# Minibinder designs against a Lactobacillales replication initiation protein

The target was the replication initiation protein from Lactobacillales, possibly a single domain of it.

Target sequence: MKNKKAELAIKDLLARQDYLVVQGNDLAKSFGGLKSFEQRVLDYCFSYVRKDSKLDDEYEVSALEIIKHFNLNTSGDSYTRIAKAFKKLNENTALYLPIVENGVSGILMTQLFSRIKFLENGVVRFKFSEDAAPLVFDLKEHFYSFRLNELSRINGKYSLIMLKLWESHRRGREKYTTISADLESWQSWFLGKDSRMPAGQFFQKVITRSIEELEEKIACEFFVTTQKRGRKVVGYEIMITDTSI

Starting binder: MTRIERLVKEGKFQIQRVKNSDKSKRYKQALAQILAMMYGPRLLGLDTEEAAEAYEKLAAYFFEQVS

Structure prediction before any mutation:
Amino acid sequence: MKNKKAELAIKDLLARQDYLVVQGNDLAKSFGGLKSFEQRVLDYCFSYVRKDSKLDDEYEVSALEIIKHFNLNTSGDSYTRIAKAFKKLNENTALYLPIVENGVSGILMTQLFSRIKFLENGVVRFKFSEDAAPLVFDLKEHFYSFRLNELSRINGKYSLIMLKLWESHRRGREKYTTISADLESWQSWFLGKDSRMPAGQFFQKVITRSIEELEEKIACEFFVTTQKRGRKVVGYEIMITDTSI
Amino acid sequence: MTRIERLVKEGKFQIQRVKNSDKSKRYKQALAQILAMMYGPRLLGLDTEEAAEAYEKLAAYFFEQVS
């Protein structure tokens, strides 16, 4: 059942929150209420989420650890700065999530954090809300599989594209991923719609080079089967093994 | 490659994974919102005009991909 007045109220609410109805530029401006330091503290909180995190987990960090991480002096001013950052996070990380409940569309109004504790002994404890936690963990489990340090070590553009292909075809945390496609698809994925090169050159400069860098820097192994019709390369089958598991 | 460039490339990988998933459109939009909250701090926390501009473009890209 639709109510046009309720639909307009939801759209108006979302416009006041500066993001879901409008360009991502407006989301950036909404988040801009957090100063640079608060942004860094929020990023630090996200770094505590692991792939094995559970919905009810409460994370613990000392203010001293945060001080050291950001290379601040160990003073009362630094502790106050951290406390104020968490206060700003509590005030400025509201979520407005589209939902369907019993067949009715609507908006869930919630927060990123369900609780933040800043204790007199310098311990900080925080917990993601029950509505936000599944989204954060799902990103870690199914979509946020690259680690920042792995990406920072990979320099080749074709290597990064190969990682993207692996992650897009990988289901969950499976050990083996197989990608099979014709030569046109492989070249399209790496070179785009309008760029092509001879099959031997593509294999050497793109496929082999990307595999060499990935095997050197990531716990993985690639096995390539070249598919031919006579002497003509018509495709590849690439099996990728995650050797970290 | 610069830290800004790495973060933008990483964000683009992540939103493509969201887009290509078997989740509903509404769920993808929720994931995009959280993803923007994850990358906003990383870019805005660098405290430069270049990083802020990169985040604006990246966030727009996130929501475009799941619209």

All structures and binding changes described here were predicted by computation, and none was measured.

## Helix 2 and helix 1 near the target's Leu135 and Leu139

The first design made the edit I34L in helix 2, where the binder's Ile34 lay against the target's Leu95, Leu135, Val136 and Leu139. The target was predicted to find it an essentially unchanged partner, so the starting binder remained the template, the best design so far. Leucine lost Leu139 but kept the rest, suggesting some tolerance for the shape of this hydrophobic side chain.

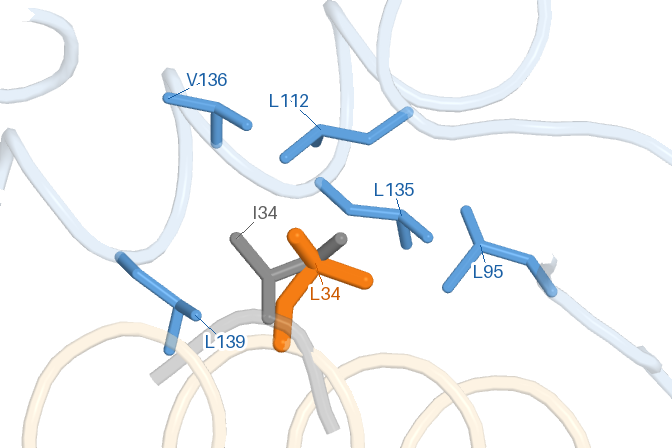
I34L among the target's Leu95, Leu135, Val136 and Leu139, with the old side chain gray, the new one orange and target residues blue. These views use one predicted model apiece and draw its polar contacts as dashes; the text follows the consensus of the predictions, so the two can differ.

Y27L replaced a helix 2 tyrosine that rested on the target's Leu135 and hydrogen-bonded to its Asp138. As far as predicted binding went, the edit was neutral, and the template stayed. Leucine only grazed Leu135, and the pose shifted, bringing the binder's Leu31 against Asp138. The tyrosine's hydrogen bond appeared dispensable.

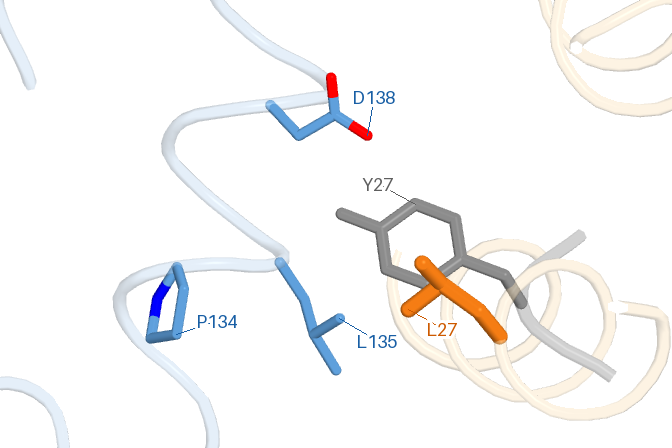
Y27L beside the target's Pro134, Leu135 and Asp138.

V18I enlarged a helix 1 valine that only just reached the target's Leu139. Relative to the template, this design was predicted to bind better, and it became the new template. Ile18 settled against Leu139, and in a shifted pose the binder's Leu35 and Met38 met the target's Phe143. The extra carbon plausibly filled a hydrophobic gap.

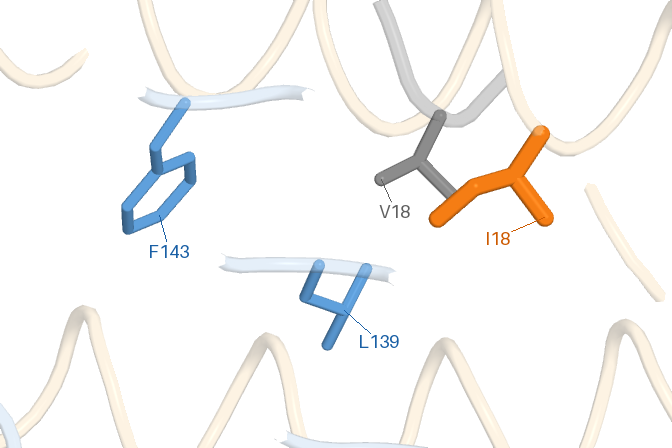
V18I beside the target's Leu139 and Phe143.

## Helix 3 and the far end of helix 2

E49Y changed a helix 3 glutamate that had no lasting contact with the target. Binding was expected to be on par with the template's, and the edit was not carried forward. Tyrosine merely brushed the target's Gly24, so the position probably lay too far out to contribute.

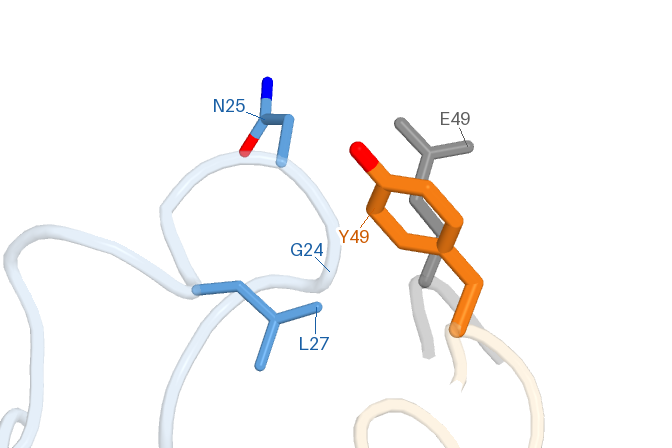
E49Y near the target's Gly24, Asn25 and Leu27.

P41N replaced a helix 2 proline that sat against the target's Gln39, Leu42 and Asp43. With this edit, the target was predicted to find the binder a looser partner, and the template was kept. The design could not be placed reliably on the target, so no contacts could explain the loss.

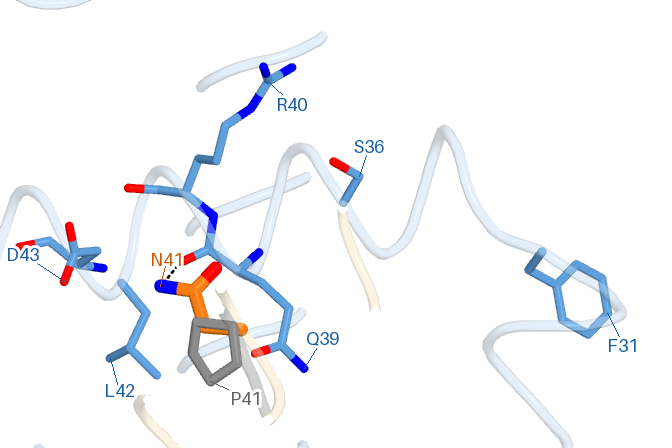
P41N with the target's Gln39, Leu42 and Asp43.

## Helix 1 near the target's Phe143 and Tyr144

Q14I exchanged a helix 1 glutamine that touched the target's Phe143 and hydrogen-bonded to the backbone of its His142. For predicted binding the edit was beneficial, and it joined V18I in the template. The pose shifted, with Ile14 against the target's Tyr144 and Leu148 and the binder's Phe13 against the target's Leu163. The binder's Arg17 gained hydrogen bonds to the backbone of His142 and Phe143. A nonpolar side chain likely suited the tyrosine and leucine surface better than an amide did.

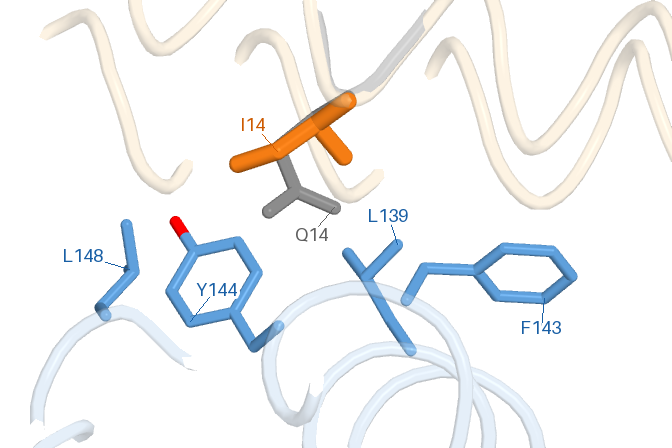
Q14I near the target's Phe143, Tyr144 and Leu148, with the old binder laid onto the new pose.

## Binder positions 55 and 41, around the target's Phe31

Y55V shortened a helix 3 tyrosine that leaned on the target's Ala28. The design was predicted to bind worse than the template and was set aside. Valine made only glancing contact with the target's Gly24, Asn25 and Ala28, and the binder's Pro41 lost the target's Asp43. Valine seemed too short to span the distance the ring had covered.

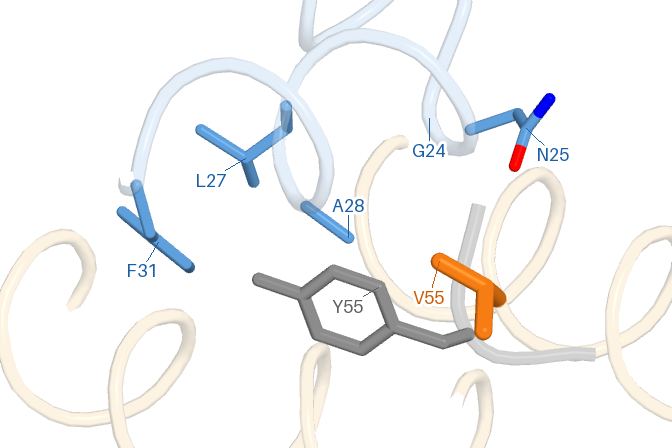
Y55V facing the target's Gly24, Asn25, Ala28 and Phe31.

P41S put serine in place of the helix 2 proline next to the target's Gln39, Leu42 and Asp43. Binding was expected to be far stronger than the template's, and the edit was carried forward with V18I and Q14I. Serine kept the same neighbours, while the binder's Met37 gained the target's Phe46 and the binder's Lys9 gained the target's Leu160. Proline lacks the backbone NH that a helix uses for hydrogen bonding, so serine may have eased strain. Since asparagine had not helped, small size probably mattered too.

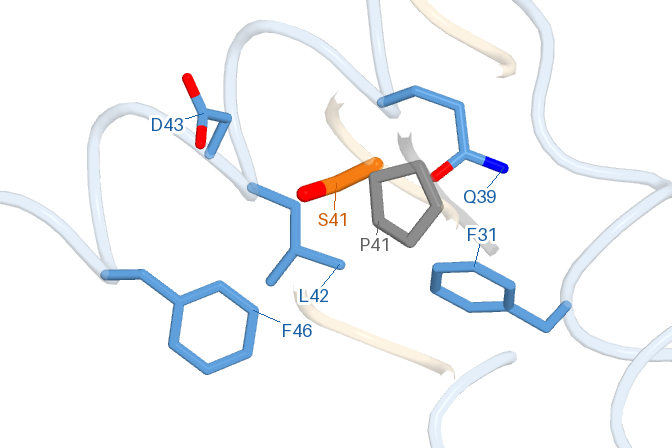
P41S among the target's Gln39, Leu42, Asp43 and Phe46.

Y55D replaced the helix 3 tyrosine, which by now touched the target's Phe31 as well as Ala28. The target was predicted to find this design a looser partner, and the template kept Tyr55. Aspartate held no stable contact. Like valine it lacked the ring's reach, and its charge was probably a poor match for this nonpolar patch.

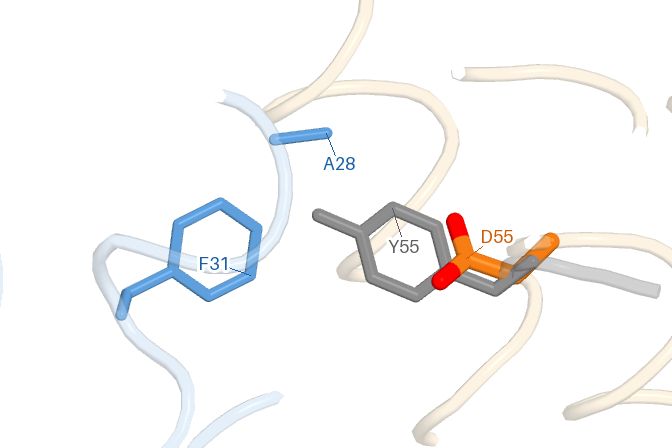
Y55D opposite the target's Ala28 and Phe31.

S41Y introduced an aromatic ring where the binder's serine met the target's Gln39, Leu42 and Asp43. As far as computed binding went, the edit was severely detrimental, and Ser41 stayed. Tyrosine kept Gln39 and Leu42 and reached the target's Phe31, Leu34 and Leu89. However, the binder's Ile18, Ile34 and Met37 lost the target's Leu139, Val136 and Phe46, respectively. The bulky ring likely gained its neighbours by disturbing the central hydrophobic packing.

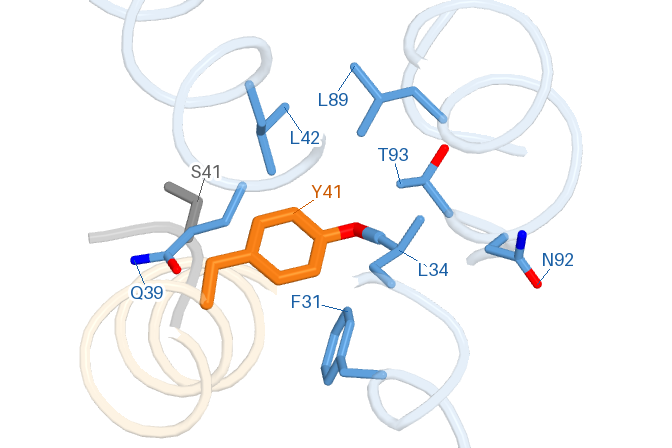
S41Y among the target's Phe31, Leu34, Gln39, Leu42 and Leu89.

## The target's surface around His142

R17N shortened a helix 1 arginine that lay along the target's Phe143 and Phe146, hydrogen-bonded to Ser145 and the Phe143 backbone, and formed a salt bridge with Glu167. The design was expected to bind about as well as the template, which was retained. Asparagine only skimmed the target's His142 and Ser145, but the pose shifted and the binder's Arg6 formed a salt bridge with the target's Glu150. Such gains may have offset the losses.

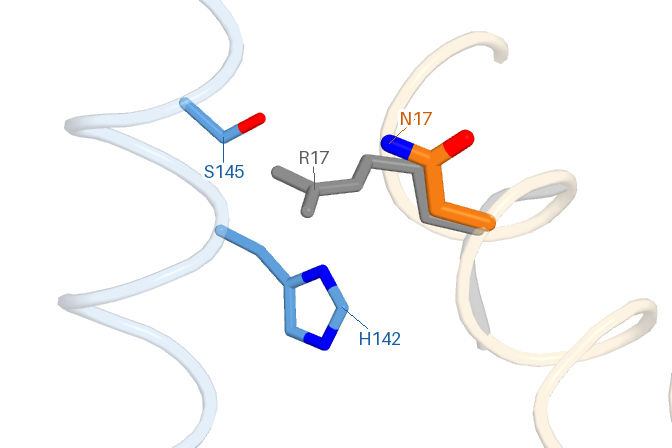
R17N near the target's His142 and Ser145, with the old binder laid onto the new pose.

L31Y enlarged a helix 2 leucine nestled against the target's Leu135, Leu139 and Phe143. Binding was expected to be weaker than the template's, so Leu31 remained. Tyrosine hydrogen-bonded to the backbone of the target's Asp138 and Leu139 but lost Phe143. As the pose moved, the binder's Phe13 left the target's Leu163 and Glu167. The new hydrogen bonds apparently did not repay the disrupted packing.

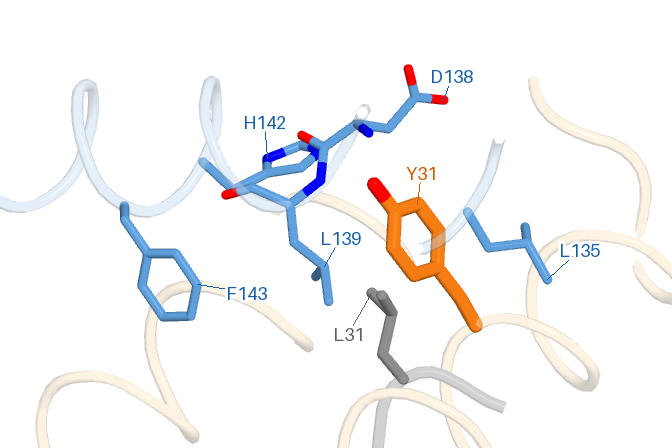
L31Y among the target's Leu135, Asp138, Leu139, His142 and Phe143.

I14M swapped the helix 1 isoleucine that contacted the target's Tyr144 and Leu148. The prediction left the target with a practically unchanged partner, and Ile14 stayed in the template. Methionine kept Tyr144 and traded Leu148 for the target's Phe143, suggesting that nonpolar character counted for more here than exact shape.

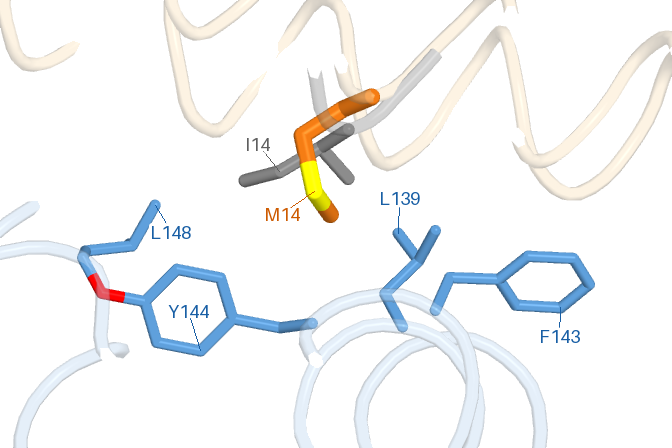
I14M beside the target's Phe143, Tyr144 and Leu148.

I18H placed histidine where the helix 1 isoleucine touched the target's Leu139 and Phe143. For predicted binding the edit was highly detrimental, and it was dropped. No trustworthy pose emerged, leaving the cause uncertain, though a polar ring might fit poorly where valine and isoleucine had faced a hydrophobic surface.

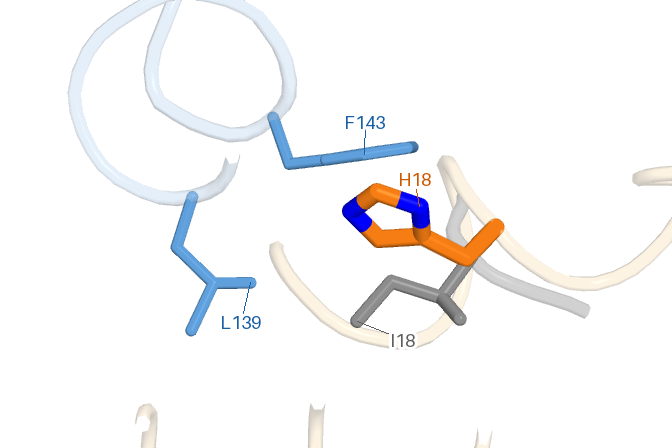
I18H near the target's Leu139 and Phe143, with the variant laid onto the earlier design's pose.

## Helix 2 at the target's Asp43

R42L removed the charge of a helix 2 arginine that formed a salt bridge with the target's Asp43. Relative to the template, the design was predicted to bind about the same, and Arg42 was kept. Leucine still lay against Asp43, so the salt bridge may have added little, as is common when water competes for the charges.

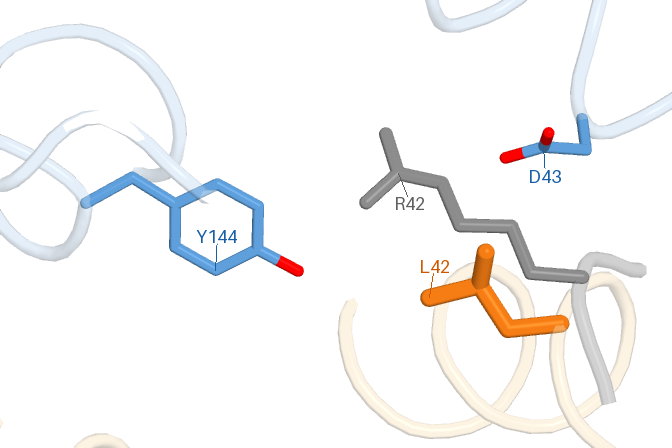
R42L beside the target's Asp43 and Tyr144.

## The interface as a whole

The best design combined Q14I, V18I and P41S. It was predicted to bind far better than the starting binder, with a confidently modelled interface.

Final binder: MTRIERLVKEGKFIIQRIKNSDKSKRYKQALAQILAMMYGSRLLGLDTEEAAEAYEKLAAYFFEQVS

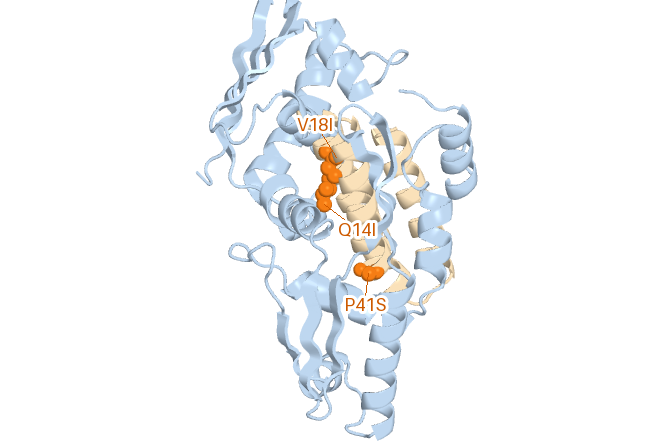
The final complex, with the target pale blue, the binder pale orange and the side chains that differ from the start as orange spheres.

The predictions favored a hydrophobic centre, with the binder's Leu31, Ile34, Met37 and Met38 covering the target's Phe46, Leu95, Leu135, Val136 and Leu139, although the methionines were never varied. On helix 1 they favored isoleucine at position 18 and isoleucine or methionine at 14. Binder position 41 did best with a small serine, and position 55 with a tyrosine long enough to reach the target's Ala28 and Phe31.

The polar contacts of the binder's Arg17, Tyr27 and Arg42 could each be given up singly at little predicted cost, while position 34 accepted leucine and 49 accepted tyrosine. The predictions argued against histidine at 18, tyrosine at 31, proline, asparagine and especially tyrosine at 41, and valine or aspartate at 55. Overall, they favored side chains that fitted the existing packing over bulkier ones that gained contacts at its expense.